# Designing a nanobody against a Campylobacter nucleotidyltransferase family protein

The target is a nucleotidyltransferase family protein from Campylobacter sputorum, possibly just one domain of it.

Target sequence: MLTKDDILKYLSEIKPLLQKDGIKEIGLFESYAIGEEETNSDVDLVVFTEKEFLDRLKGIDCILYFENLREKISKDLNKPVDLVKVFQKKN

The starting binder was a 115-residue nanobody: EVQLVESGGGLVQTGDSLRLSCAASGSLSDYLTHAWFRQAPGKQRELVARVVAGGITSYADFAKVRFTISRDTAKQTVYLQMSSLRPEDTAVYYCAVSGVNDEYWGQGTQVTVSS

Here is the predicted structure of the unmutated complex.
Amino acid sequence: MLTKDDILKYLSEIKPLLQKDGIKEIGLFESYAIGEEETNSDVDLVVFTEKEFLDRLKGIDCILYFENLREKISKDLNKPVDLVKVFQKKN
Amino acid sequence: EVQLVESGGGLVQTGDSLRLSCAASGSLSDYLTHAWFRQAPGKQRELVARVVAGGITSYADFAKVRFTISRDTAKQTVYLQMSSLRPEDTAVYYCAVSGVNDEYWGQGTQVTVSS
């Protein structure tokens, strides 16, 4: 069974690669984040991006990037994945 | 962009072992997934094994017991250790790596298992 620790290790290793693309942060939330996951639970992820990411990727390209990312992570973890996107101006 | 070169294929007997190697021209850590696929004559290409970030591995049902994927990041090489080979394992084996929007494939190495 995929655990919270498995997912966190995965995320920590992909984070530098995503940061090269303009993703600021990626994190786990909902059932896996609070340890209430079941065998068939979705993996709920949140990604934070900078305004420059939106400016560089416009319209359809932005949608396709995040759908490709969701699908890639889902295949890597062999679990359904939900990605929530948060676009930040400046923190 | 990375170039991948497979080696280690050949003609072997049923029951033999082989280790396939996939040498990368660049850093394997630049990609999310490292995998082996195979394609037998007249069949579609199929996943054999993959390893992803964090060291999580997955295998096709036919490979779960007999094959092992591993990486040597110092040598920028991905391996497929195959044991107890059978005639139905005869195929071209391909190494692949992928990121979010890109993937790269080697040219393939032929494995032929005689009965």

The site is mostly helical. One stretch of the target supplies D6, Y10, E13, I14, L17, L18 and K20, and another supplies Y65, N68, L69, K72, K75, D76 and L77, with L2 and N78 in loops. Nanobody residues are numbered sequentially, not by an antibody scheme.

Every structure here, and every gain, loss or tie, was estimated by computation rather than measured. Each trial mutated the running best, initially the starting design, and was compared with it.

## Trial 1

The mutation S29→Y replaced a CDR1 serine that only grazed target L17. Predicted affinity decreased. The variant could not be placed reliably on the target, so the cause is unclear.

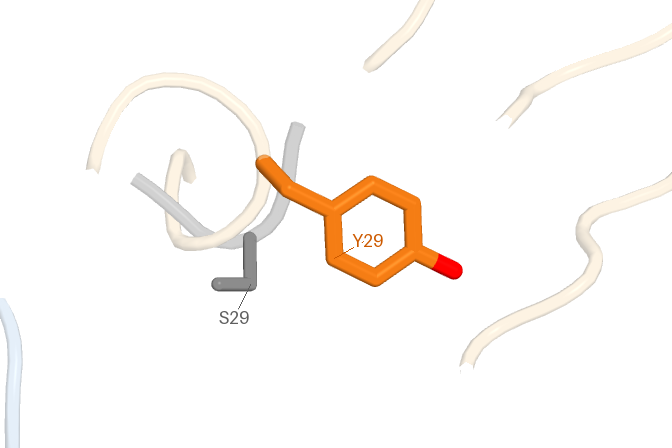
S29→Y, with no target residue near enough to draw; close-ups show old side chains in gray, new ones in orange and target residues in blue. Dashes in these pictures mark polar contacts in a single prediction; the description keeps to bonds found in a majority of the models.

## Trial 2

V100→M altered a CDR3 valine resting against target Y65, N68 and L69. The modelled interface deteriorated, and no dependable binding geometry emerged. This patch may suit a compact side chain better than a long, flexible one.

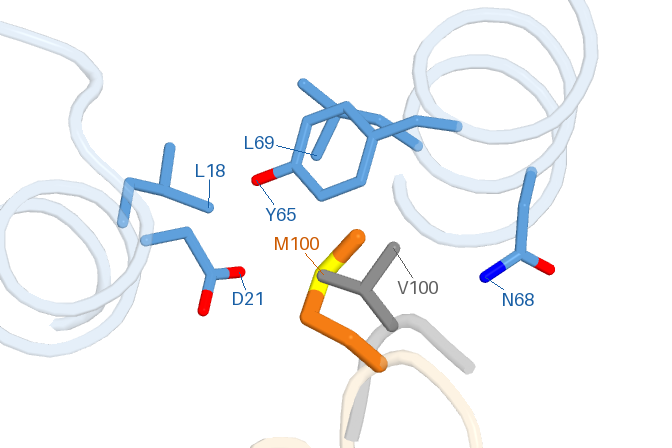
V100→M with target L18, D21, Y65, N68 and L69.

## Trial 3

In CDR2, A53→T changed an alanine lying against target Y10. The variant was expected to be a weaker binder. Its placement was uncertain, but a branched side chain may need more room than the tyrosine leaves.

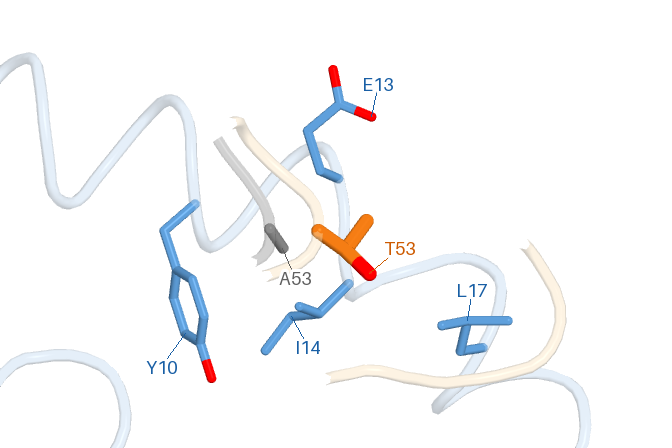
A53→T with target Y10, E13, I14 and L17.

## Trial 4

Y31→F in CDR1 was paired with V52→I in CDR2. Y31 had brushed target L17, while V52 sat against target Y10 and D76. Together they lowered predicted affinity. Without a trustworthy model of the complex, neither the lost hydroxyl nor the added bulk can be singled out.

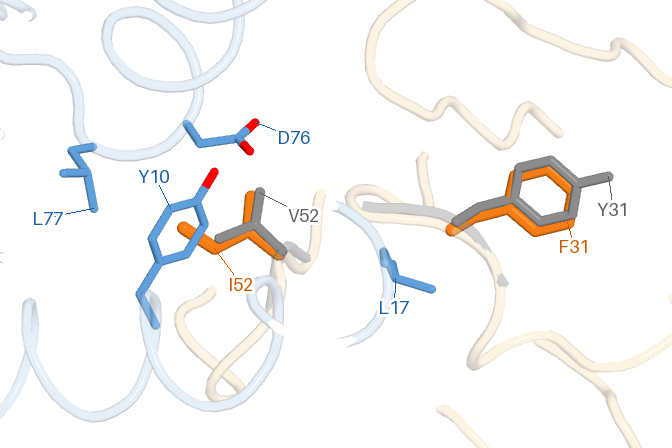
Y31→F and V52→I with target Y10, L17, D76 and L77.

## Trial 5

S98→A removed a CDR3 hydroxyl that hydrogen-bonded to target K72. The modelled interface deteriorated, leaving the nanobody's position in doubt. Alanine is close to serine in size, so the missing bond is a plausible cause.

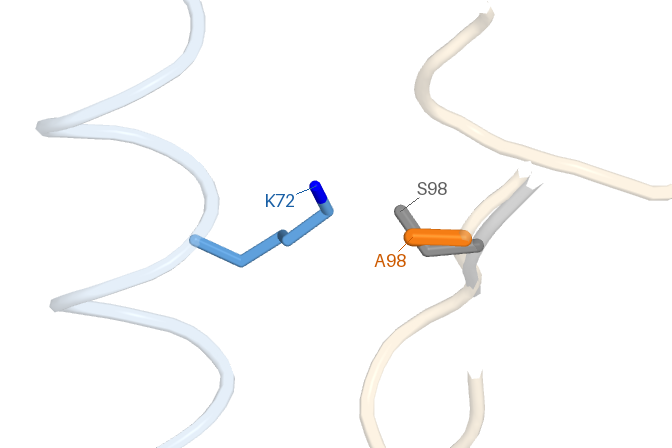
S98→A with target K72.

## Trial 6

S98→G stripped the side chain from the same partner of target K72. Predicted affinity fell, again without a convincing arrangement of the chains. Glycine offers the lysine no hydroxyl and may also loosen the loop.

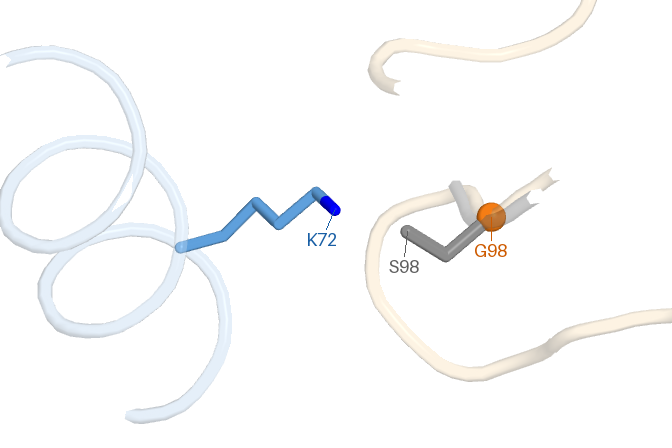
S98→G with target K72.

## Trial 7

G54→P changed a CDR2 glycine whose backbone hydrogen-bonded to target E13, while S98→T changed the serine bonded to target K72. A weaker binder was predicted, with no reliable geometry. Proline lacks a backbone NH and restricts the loop, and threonine crowds its hydroxyl with a methyl group. Either could be responsible.

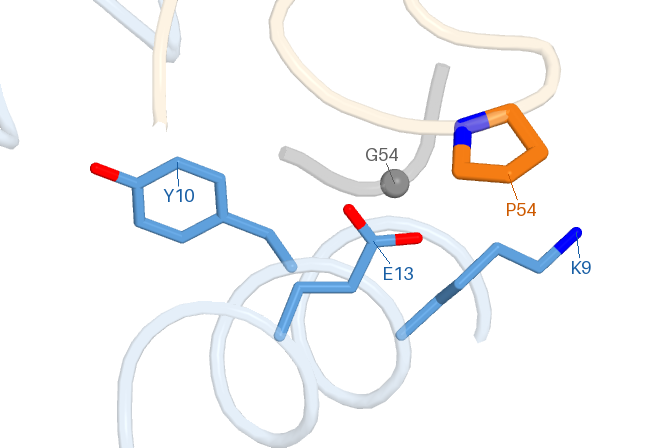
G54→P with target K9, Y10 and E13.

## Trial 8

G54→D added an acidic side chain where the backbone met target E13. The modelled interface deteriorated, and the variant's placement was unresolved. Repulsion from E13 is possible, though a need for glycine's small size or flexibility would fit the proline variant too.

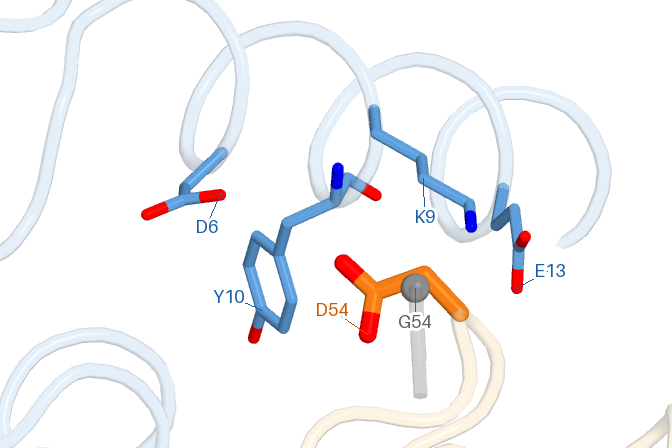
G54→D laid onto the earlier design's pose, with target D6, K9, Y10 and E13.

## Trial 9

I56→Y and S58→D both lay in CDR2. I56 had only skimmed target L2, D6, D76 and L77, and S58 had no stable partner. Predicted affinity increased, and both mutations entered the running best.

Y56 settled against target L2, and D58 hydrogen-bonded to target N78. Binder R50 gained packing and a salt bridge with target D76, while binder V100 lost its packing on target Y65. The larger ring probably reached surface that isoleucine could not, but this trial alone could not divide the credit.

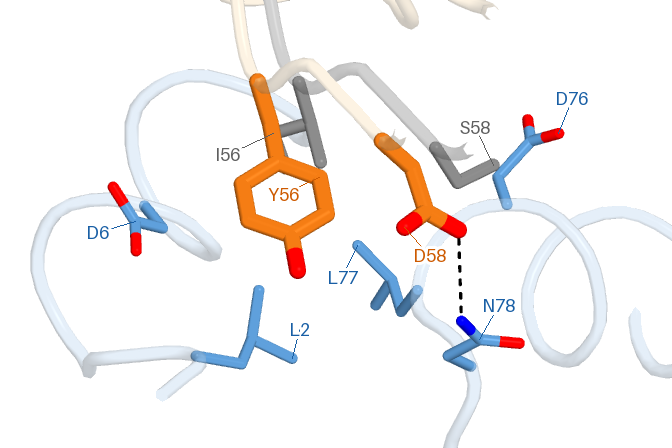
I56→Y and S58→D with target L2, D6, D76, L77 and N78.

## Trial 10

T33→S took a methyl group from a CDR1 residue hydrogen-bonded to target K72 and D76. The modelled interface improved greatly, and the mutation was carried forward.

Serine kept both bonds. Binder Y56 now also lay against target D6, and binder S98 against target K72. Yet binder L32 lost its packing on target L17, binder G54 lost its bond to target E13, and binder R50 approached the like-charged target K72. Removing the methyl may have relieved crowding and let the nanobody reseat.

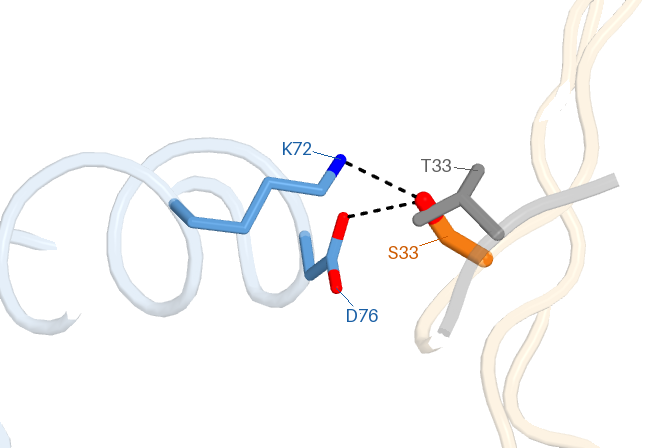
T33→S with target K72 and D76.

## Trial 11

S29→F changed the serine grazing target L17, and N101→S shortened a CDR3 residue hydrogen-bonded to target N68. The pair was expected to make a weaker binder.

F29 still hardly reached L17, and S101 retained the bond to N68. Binder R50 lost its salt bridge to target D76 but also moved away from target K72. These mixed changes did not clearly explain the decline.

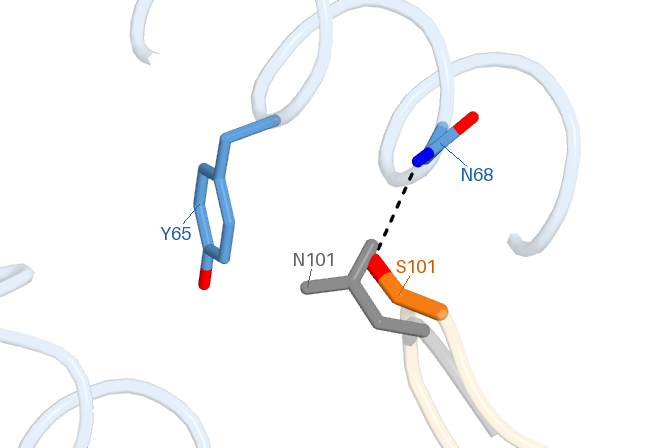
N101→S with target Y65 and N68.

## Trial 12

V100→K introduced a charge at the valine nestled against target Y65, N68 and L69. Predicted affinity decreased sharply, and no credible complex was found. Lysine is long, like methionine, and burying its charge on this largely nonpolar patch would probably add a further cost.

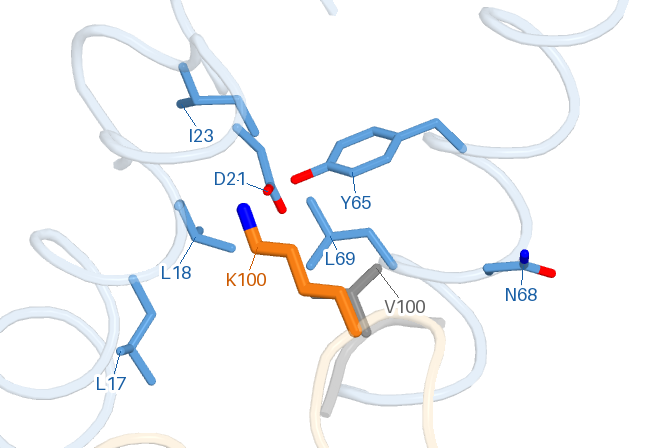
V100→K laid onto the earlier design's pose, with target L17, L18, D21, Y65, N68 and L69.

## Trial 13

Y56→H put a smaller ring in place of the tyrosine lying against target L2 and D6. The modelled interface deteriorated.

Histidine kept the packing on L2 but not on D6. Binder R50 again lost its salt bridge to target D76 and its closeness to target K72. The shorter side chain may be unable to span both L2 and D6.

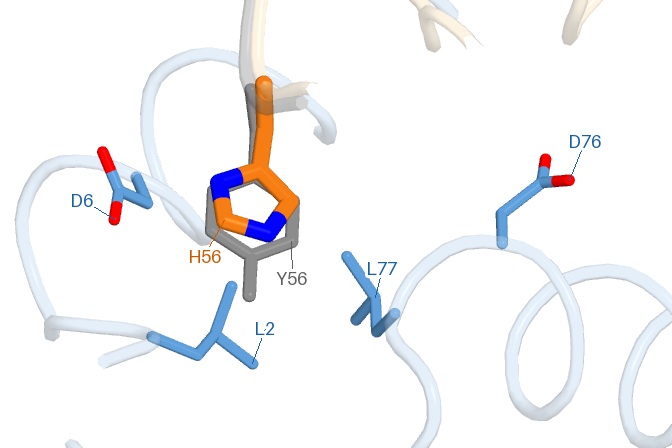
Y56→H with target L2, D6, D76 and L77.

## Trial 14

L32→F enlarged a CDR1 leucine that leaned on target I14 and K72. The variant was expected to be a stronger binder and became the running best.

F32 kept those partners and added target L17, L18 and L69, apparently filling a hydrophobic hollow between the helices. Binder S98 lost its packing on K72, and binder R50 lost both its proximity to K72 and its salt bridge to target D76. That bridge was therefore not required for a predicted gain.

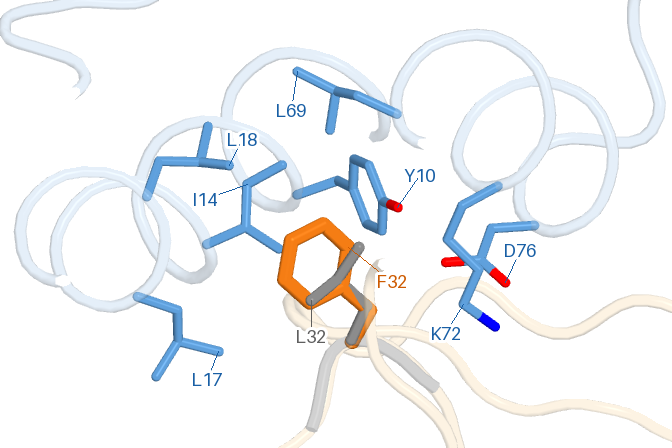
L32→F with target Y10, I14, L17, L18, L69, K72 and D76.

## Trial 15

V52→I enlarged the valine against target Y10 and D76, and Y56→F removed the hydroxyl from the ring against target L2 and D6. Predicted affinity dropped steeply.

I52 kept the same partners, and binder R50 gained a hydrogen bond to the D76 backbone. F56, like histidine, packed on L2 but not D6. Tyrosine's extra reach may matter, although crowding by I52, also present in trial 4, could have contributed.

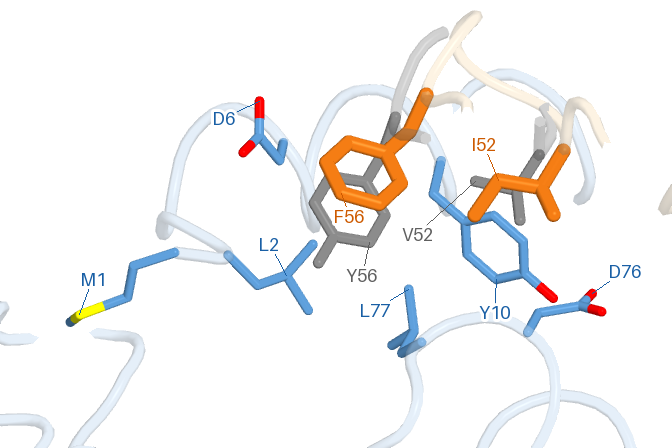
V52→I and Y56→F with target M1, L2, D6, Y10, D76 and L77.

## Trial 16

S33→A removed the hydroxyl bonded to target K72 and D76, while D58→S replaced an aspartate that by now only brushed target N78. Predicted affinity was essentially unchanged, and the running best was retained.

A33 made only faint contact with K72 and D76, and S58 had no lasting partner. Unless the mutations offset each other, small size at position 33 mattered more than hydrogen bonding, and D58 contributed little.

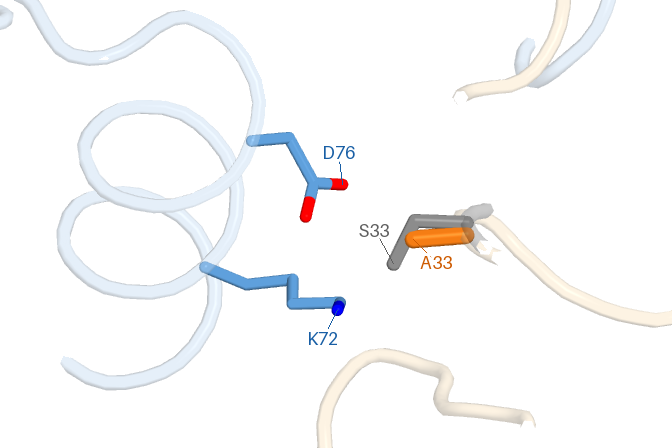
S33→A with target K72 and D76.

## Trial 17

Y56→I restored the original residue in place of the tyrosine against target L2 and D6. The modelled interface deteriorated.

Isoleucine made only glancing contact with target L2, D6 and L77. Binder S33 lost its bond to target D76, though binder D30 regained a salt bridge with target K20. This single reversal showed tyrosine's own predicted contribution, probably through fuller packing.

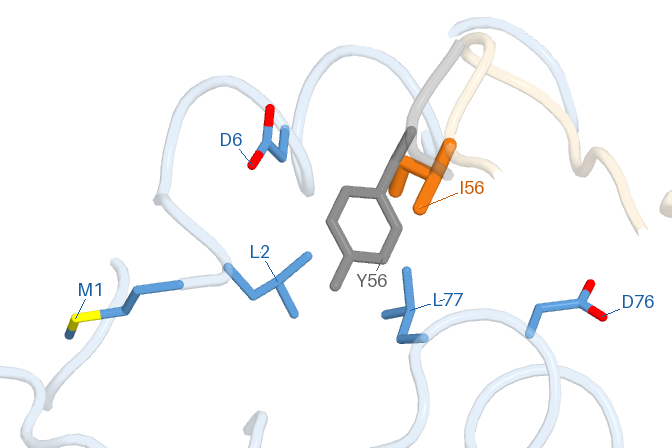
Y56→I with target M1, L2, D6, D76 and L77.

## The final design and what the target favors

The overall best was the design from trial 14: EVQLVESGGGLVQTGDSLRLSCAASGSLSDYFSHAWFRQAPGKQRELVARVVAGGYTDYADFAKVRFTISRDTAKQTVYLQMSSLRPEDTAVYYCAVSGVNDEYWGQGTQVTVSS

It carried L32→F, T33→S, I56→Y and S58→D. It was expected to be a much stronger binder than the starting design, although its modelled interface was only moderately certain.

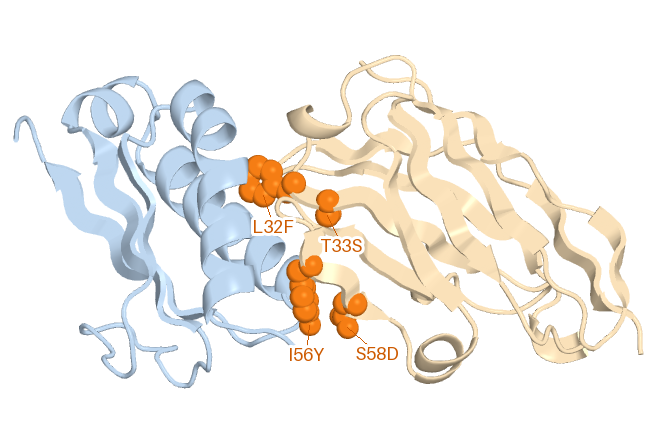
The final complex, with the target in pale blue, the binder in pale orange and side chains that differ from the start as orange spheres.

The predictions favor two aromatic anchors on the binder: F32 among target I14, L17, L18, L69 and K72, and Y56 across target L2 and D6. Elsewhere they favor compact side chains: serine or perhaps alanine at 33, A53 and probably V52 against target Y10, glycine at 54, and V100 against target Y65, N68 and L69.

Among polar contacts, binder S98 with target K72 has the clearest support. Binder N101 bonded to target N68 and binder R50 to the backbone of target K75, but neither was tested alone, and position 58 appeared tolerant.

The predictions disfavor long or charged residues at 100, threonine at 33 or 53, aspartate at 54, losing the hydroxyl at 98, and smaller residues at 56. Aromatics at 29, a position that scarcely reached the target, showed no benefit.